The target is a DUF960 domain-containing protein from Oscillospiraceae.

Target sequence, possibly a single domain of the protein: MFHDPQYMTTKFINKIPYLIQLLLFQMIDSLKIKSDVDYLQIFILSVETHDGKTFQKIVHSQEQPPKSKTYLIPYPSPVTAKVYTIDDKDHYTFLLAEEY

Starting nanobody (VHH), numbered sequentially along the chain: EVQLVESGGGLVEAGGSLRLSCVASGLTSDIDVMAWFRQVPGQEREFVSHILVDFNFTYYADSVKGRFTISRDNAKNAMYLQMNELKPDDTAVYYCAAVEADEVAWLYESSYKFWGQGTQVTVSS

Structure prediction before any mutation:
């Protein structure tokens, strides 16, 4: 899964900071060599502050089989968003969950 | 269990360069983040840099930006710290650290589960 051409919606591009987009692309790219990959990948983006420093929290998960990893990235302009990455056999797409 | 072994420390003149290495062994498949910390005697360990192992995504402390480069060798389970333009203030014991990406802030010593024994870097003026 996730071997085909990559697409992104305009809303995803406009909402998600470019550096965070690149990180999400690499997280999906890392799935190409793994087993038990769901066609729907879920990214929950939220904001955390620790000791006056701002972080982008990213919870990367899938439902079947259930898997979840949490990343807390130092970043000055984090966003709150829910992102799906969906494999449609001949391409895969990054979109905001509200678009689904 | 994960074991981390640092190497490459030594004595260097100000303005010089060193390359530190950290080799991970044992049950390393779940390690998501590796980092360098440093410690001057009598002080707390200070964050230097981290790398997300699978993504080559890096972050640096302000004090070392533009002078230090963290990198990873995918085949060797190794992490490196290229230290250029060294200053006497960079003198410290440098520690390699590692952790799984489960709900941790990677700037803090308390977030890391596995640690090396350290390698001394001494920068003379």
């Amino acid at each position: 899964m996730f071997h085909d051409p990559q697409y992104m919606t305009t809303k995803f591009i406009n909402k998600i900071p470019y550096l965070i987009q690149l990180l999400l692309f690499q997280m999906i790219d890392s799935l190409k060599i793994k087993s038990d990959v769901d066609y729907l990948q879920i990214f929950i983006l939220s904001v955390e502050t620790h000791d006056g420093k701002t972080f982008q929290k990213i919870v990367h998960s899938q439902e079947q089989p259930p898997k979840s990893k949490t990343y807390l990235i130092p970043y000055p302009s984090p966003v709150t968003a829910k992102v799906y990455t969906i494999d449609d056999k001949d391409h895969y797409t990054f979109l905001l969950a509200e678009e689904y | 269990e994960v074991q981390l072994v640092e190497s490459g420390g030594g004595l260097v003149e100000a303005g010089g360069s060193l390359r530190l290495s950290c080799v991970a062994s044992g049950l390393t498949s779940d390690i998501d983040v590796m980092a360098w910390f440093r410690q001057v005697p009598g002080q707390e360990r200070e964050f230097v840099s981290h790398i997300l192992v699978d993504f080559n995504f890096t972050y640096y402390a302000d004090s070392v930006k533009g002078r230090f480069t963290i990198s990873r060798d995918n085949a060797k389970n190794a992490m490196y710290l290229q230290m250029n333009e060294l200053k006497p203030d960079d003198t410290a014991v440098y520690y390699c650290a590692a952790v799984e990406a489960d709900e941790v802030a990677w700037l803090y010593e308390s977030s890391y589960k596995f640690w090396g024994q350290g390698t001394q870097v001494t920068v003379s003026s």

All structures and outcomes below are computed predictions that have not been checked by experiment.

## Step 1: F57→L

F57→L, in the binder's CDR2, lowers predicted affinity. The phenylalanine lies against a hydrophobic patch formed by target helix residues L19 and L23 and strand residue I73. With leucine, the binder cannot be placed reliably, which suggests that the patch needs the broad face of the ring. The starting design remains the incumbent.

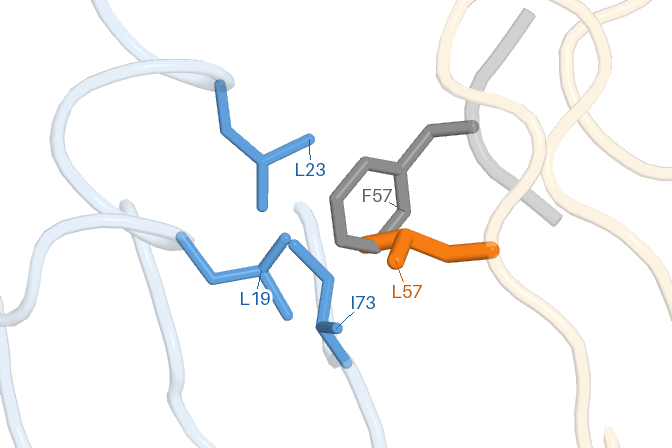
F57→L beside target L19, L23 and I73, with the old side chain in gray, the new one in orange and target residues in blue. The close-ups each come from a single predicted structure, whose polar contacts are dashed; only those that persist from model to model count as bonds in the text.

## Step 2: A105→V

Predicted affinity rises with A105→V in CDR3. Alanine touches only target F55, whereas valine also reaches target H50. The added methyl groups probably cover more of these strand residues' rings without introducing a polar group that needs a partner. V105 is carried forward.

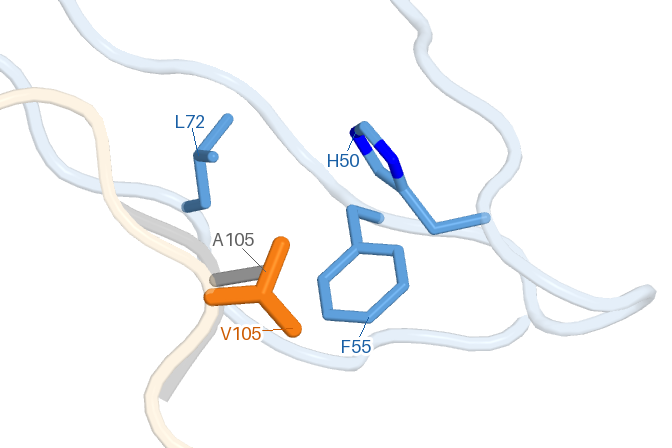
A105→V with target H50, F55 and L72.

## Step 3: Y59→S

With Y59→S in CDR2, predicted affinity falls. Tyrosine rests against target P74, a common pairing of aromatic and proline rings, while the short serine makes no lasting contact.

The binder also shifts. Its V104 and V105 meet target T70 and its F55 reaches target S30, but binder D32, F55 and F57 lose close contact with target K69, L23 and I73, respectively. The tyrosine may therefore help to set the binder's orientation, and it is retained.

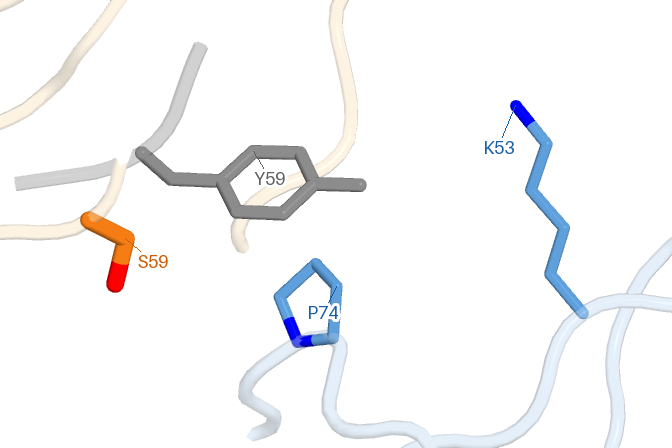
Y59→S with target K53 and P74.

## Step 4: D102→T

D102→T in CDR3 raises predicted affinity. Aspartate forms a hydrogen bond to the backbone of target T70. Threonine preserves it, adds contact with target Y71 and forms a main-chain hydrogen bond with target L72.

Threonine is branched and favors extended backbones, so it plausibly helps the loop lie along this target strand. That appears to outweigh the packing lost between binder D32, W106 and L107 and target K69, Y71 and F55, respectively. The incumbent now carries D102→T/A105→V.

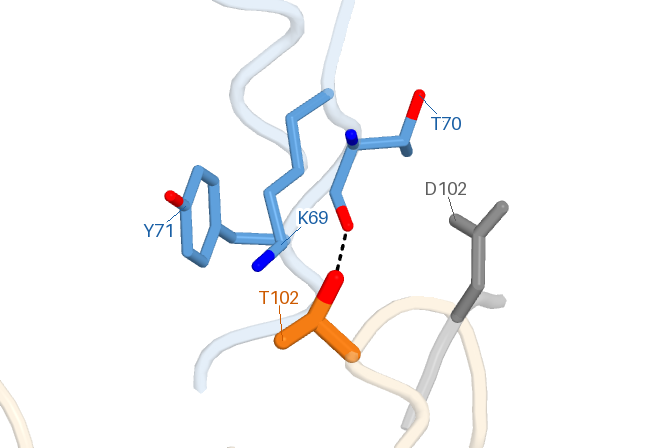
D102→T with target K69, T70 and Y71, the old binder superimposed on the new pose.

## Step 5: E109→A

E109→A in CDR3 leaves predicted affinity essentially unchanged. Neither side chain holds a contact with the target, so the charge here seems to matter little. The incumbent keeps E109.

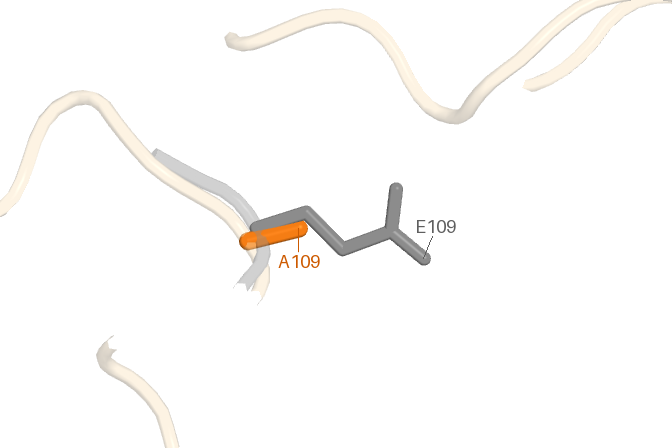
E109→A, with no target residue near enough to be shown.

## Step 6: Y59→M

The CDR2 substitution Y59→M causes a large fall in predicted affinity. Methionine only grazes target P74, where tyrosine sits firmly. Binder T102 also loses its hold on target T70, Y71 and L72, although binder V105, W106 and L107 pick up contacts with target L72, Y71 and F55, respectively. A flexible chain seems a poor replacement for the rigid ring, and Y59 stays.

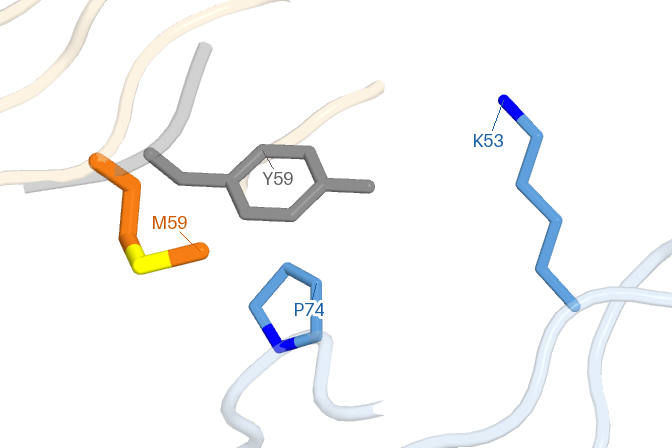
Y59→M with target K53 and P74.

## Step 7: E103→R

Predicted affinity falls when E103→R reverses a charge in CDR3. Glutamate forms a salt bridge with target K57 and touches target T70. Arginine keeps the T70 contact and adds a main-chain hydrogen bond to it, but cannot pair with a lysine. The lost salt bridge is the likely cost, and the substitution is discarded.

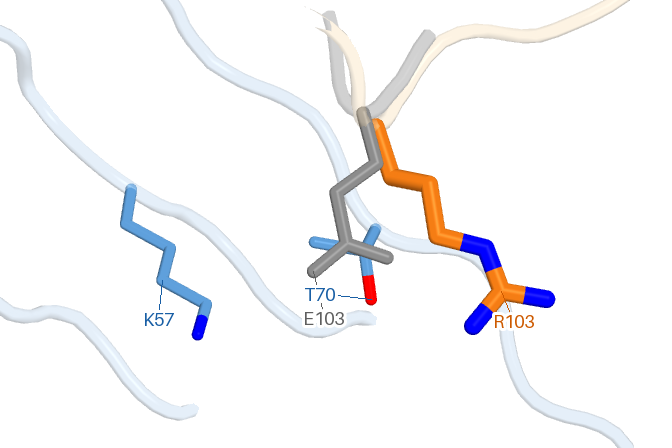
E103→R with target K57 and T70.

## Step 8: Y59→L

Y59→L in CDR2 lowers predicted affinity sharply. Leucine still contacts target P74, as tyrosine does, although binder H50 loses its own contact with that proline. This small difference hardly explains so large a fall. Together with serine and methionine, the result suggests that the position needs something particular to tyrosine, perhaps its flat ring. The incumbent is unchanged.

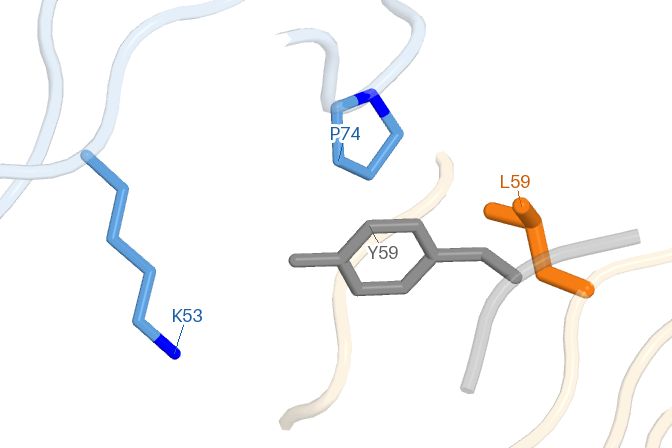
Y59→L with target K53 and P74.

## Step 9: L107→Y

For L107→Y in CDR3, predicted affinity goes down. Leucine lies against target K53. Tyrosine keeps that contact, reaches target F55 and forms a hydrogen bond to the backbone of target H50, while binder L52 gains target Y71.

However, binder H50 loses target P74, and binder E103 comes close to the similarly charged target E48. Accommodating the larger ring may cost more than its new contacts return. L107 is retained.

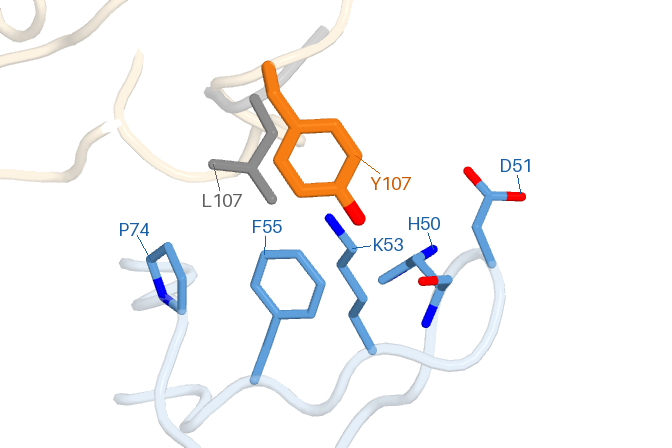
L107→Y with target H50, D51, K53, F55 and P74.

## Step 10: F55→W

F55→W in the binder's CDR2 reduces predicted affinity. Phenylalanine sits between target helix residues L23, Q26 and M27 and strand residue Y71, and its backbone forms a hydrogen bond with Q26. Tryptophan preserves these helix interactions and extends to target S30, but loses Y71. Binder L107 gains contact with target F55. The smaller ring seems better shaped to bridge helix and strand, and it stays in the incumbent.

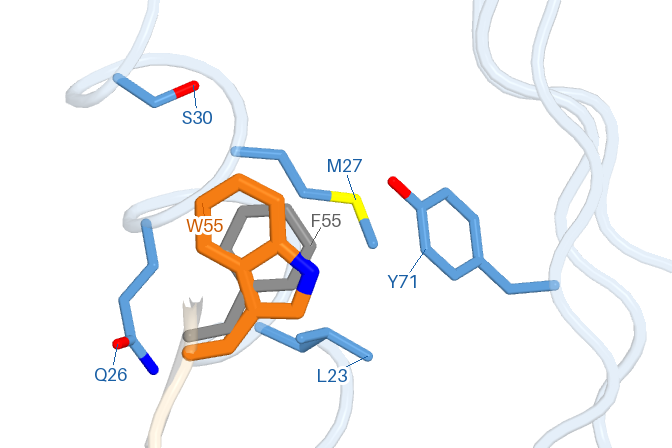
Binder F55→W with target L23, Q26, M27, S30 and Y71.

## Step 11: Y108→F

Predicted affinity drops with Y108→F in CDR3. Tyrosine forms a hydrogen bond with D51 in a target loop, whereas phenylalanine merely rests against it. The side chains differ only by a hydroxyl, so this donor to the aspartate is probably what matters. Y108 is kept.

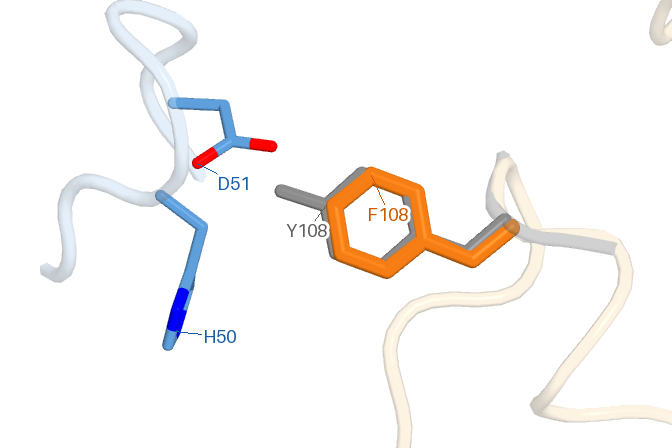
Y108→F with target H50 and D51.

## Step 12: H50→R

With H50→R in the binder's CDR2, predicted affinity falls steeply. Histidine touches target P74, but the arginine variant has no dependable modelled position on the target. A long, charged side chain may be hard to fit beside the proline, though there are no contacts to confirm this. The substitution is not adopted.

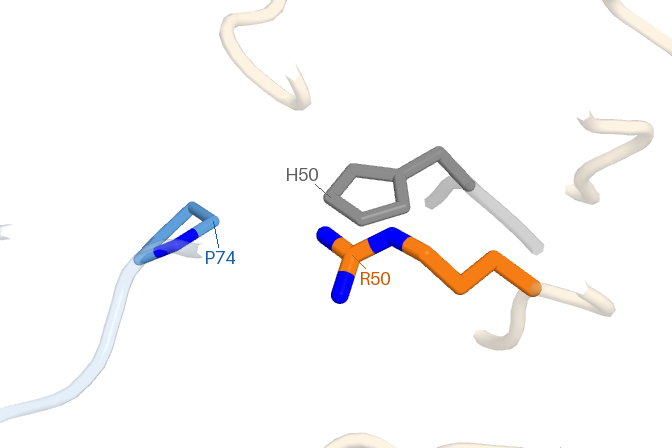
Binder H50→R with target P74.

## Step 13: L107→R

L107→R in CDR3 brings a large drop in predicted affinity. Leucine offers a nonpolar surface to target K53, and with arginine the arrangement of the complex becomes uncertain. Repulsion from the lysine is a plausible cause, perhaps compounded by bulk, as suspected for tyrosine. The incumbent stands.

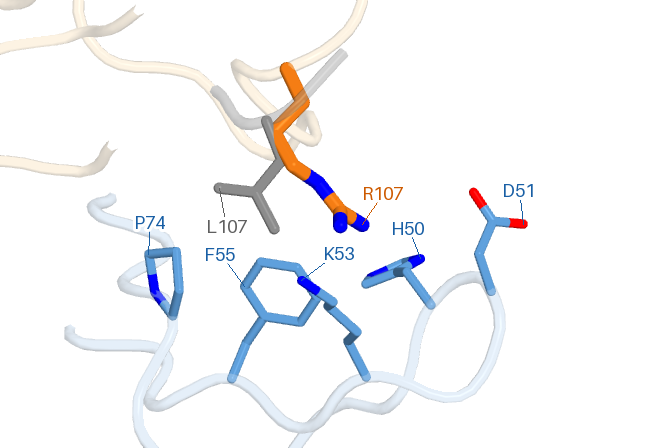
L107→R with target H50, D51, K53, F55 and P74.

## Step 14: F57→R

Predicted affinity falls markedly with F57→R in CDR2. In place of phenylalanine's firm contact with target L19, L23 and I73, arginine only brushes target L19, I73, P74 and Y75.

CDR3 is affected too. Binder T102 loses its interactions with target T70, Y71 and L72, while binder A101 meets target Y71 and binder E103 moves against target K57 and near the acidic E48. As with leucine, removing the ring seems to unsettle the complex, and a charge probably suits the hydrophobic patch even less. F57 remains.

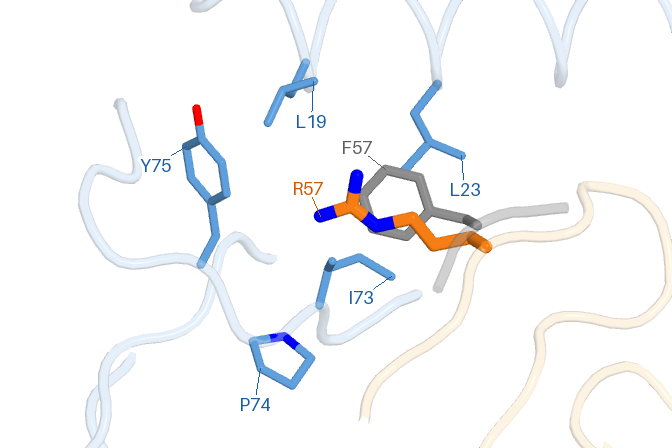
F57→R with target L19, L23, I73, P74 and Y75.

## Step 15: T102→H

T102→H in CDR3 lowers predicted affinity. Histidine makes a main-chain hydrogen bond with target T70, but lacks threonine's contact with target Y71 and its bond to L72. Binder D32 and A101 gain contact with target K69 and Y71, respectively, while binder E103 approaches the negative charge of target E48. The bulkier ring probably fits less well along the strand, and T102 is retained.

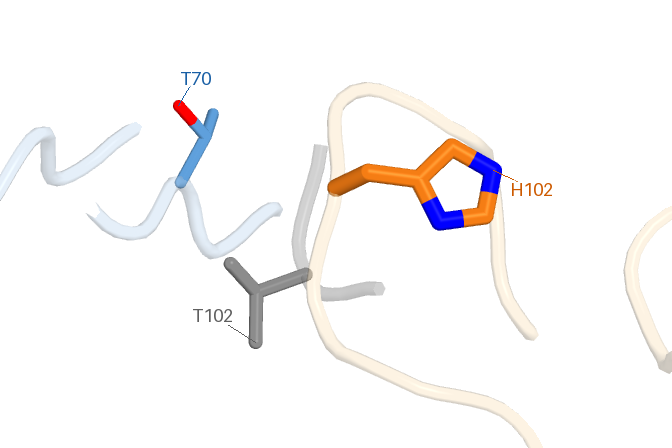
T102→H with target T70, the old binder superimposed on the new pose.

## Step 16: Y108→P

A steep fall in predicted affinity follows Y108→P in CDR3. Proline loses the hydrogen bond to target D51 and keeps no other contact. The binder shifts: its V104 meets target T70 and its V105 meets T70 and Y71, while its T102 lets go of the strand. The penalty exceeds that of phenylalanine, possibly because proline removes the aromatic ring and constrains the loop's backbone as well. Y108 stays.

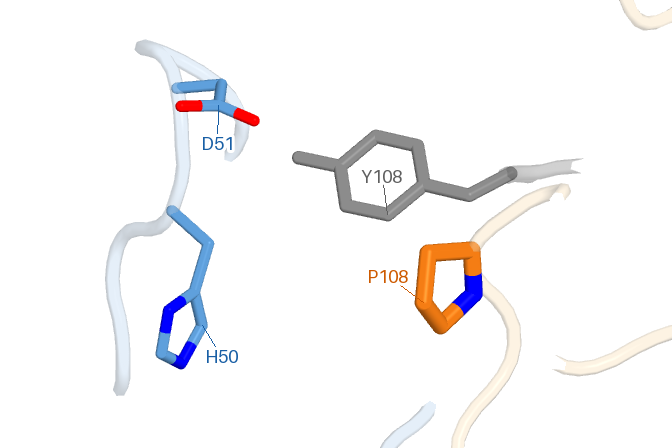
Y108→P with target H50 and D51.

## Step 17: T102→G

With T102→G in CDR3, predicted affinity declines sharply. Glycine retains none of threonine's interactions with target T70, Y71 and L72, and binder E103 also loses T70. Renewed contacts of binder W106 with target Y71 and binder L107 with target F55 do not compensate. Even the main-chain bond disappears, supporting the idea that threonine holds the loop in a suitable shape better than aspartate, histidine or glycine. The incumbent is unchanged.

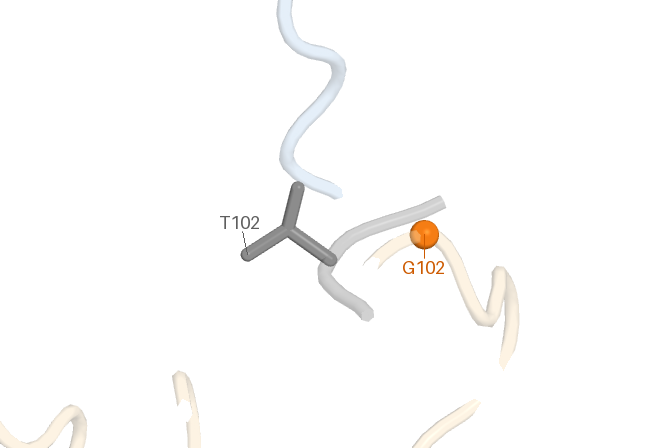
T102→G, the old binder superimposed on the new pose, with no target residue near enough to be shown.

## Step 18: L107→V

L107→V in CDR3 decreases predicted affinity. Leucine reaches target K53, whereas the shorter valine makes no persistent contact with the target. Considered alongside tyrosine and arginine, this points to a need for a nonpolar side chain of intermediate length. Leucine is kept.

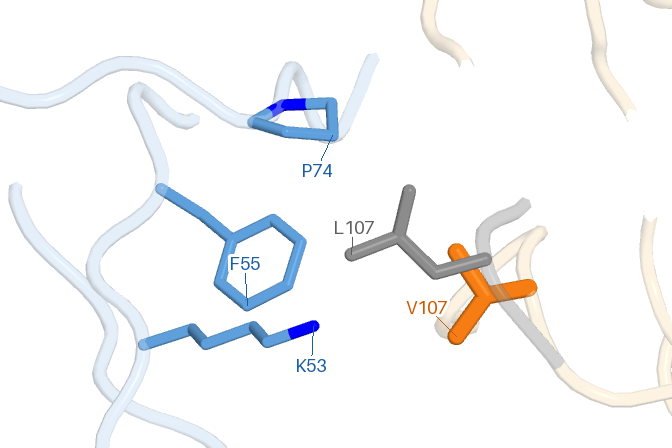
L107→V with target K53, F55 and P74.

## Step 19: H50→G

H50→G in the binder's CDR2 produces a large rise in predicted affinity. Glycine gives up histidine's contact with target P74 and makes none of its own. Elsewhere, binder L52 meets target Y71, binder framework residue D62 forms a salt bridge with target K53, and binder W106 exchanges its contact with target I73 for a hydrogen bond to the backbone of L72.

Removing the side chain probably gives neighboring residues room to settle against the target, which also fits the fall seen with the larger arginine. G50 is carried forward.

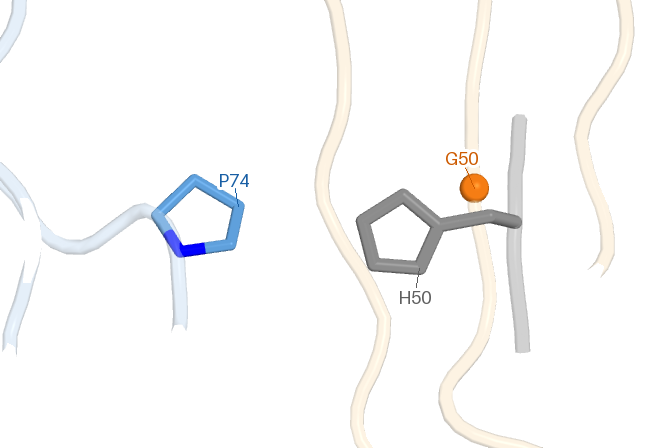
Binder H50→G with target P74.

## Final design

The best design carries H50→G/D102→T/A105→V. Its predicted affinity is far above that of the starting nanobody, and its interface is modelled with confidence.

Final sequence: EVQLVESGGGLVEAGGSLRLSCVASGLTSDIDVMAWFRQVPGQEREFVSGILVDFNFTYYADSVKGRFTISRDNAKNAMYLQMNELKPDDTAVYYCAAVEATEVVWLYESSYKFWGQGTQVTVSS

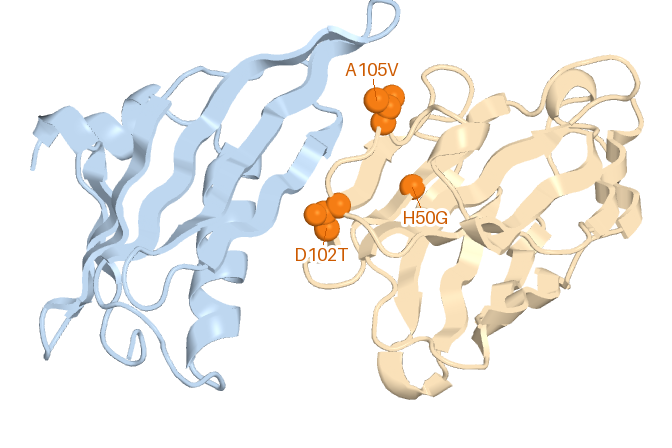
The final complex, with the target in pale blue, the binder in pale orange and side chains that differ from the start as orange spheres.

## What the predictions favor

In CDR2, the predictions favor aromatic rings of particular sizes. Binder F55 bridges target L23, Q26 and M27 to Y71, binder F57 covers target L23 and I73, and binder Y59 rests on target P74. Binder position 50 does best with no side chain, apparently leaving room for binder L52 and W106 to engage the target strand.

In CDR3, they favor a compact, branched threonine at 102, which binds along the backbone of target T70 and L72 and touches Y71. Valine at 105 and leucine at 107 provide nonpolar surface for target H50, F55 and K53, and the hydroxyl of binder Y108 suits target D51. Acidic binder residues complement the target's lysines, with D32 facing K69, D62 facing K53 and E103 facing K57, although only the last pairing is tested by substitution.

The changes to avoid are arginine at binder positions 50, 57, 103 and 107, loss of the ring at 57 or 59, extra bulk at 55, 102 or 107, shortening at 107, glycine at 102, and phenylalanine or proline at 108. Added contacts alone are an unreliable guide, since tyrosine at 107 gains them while predicted affinity falls, and glycine at 50 makes none while it rises.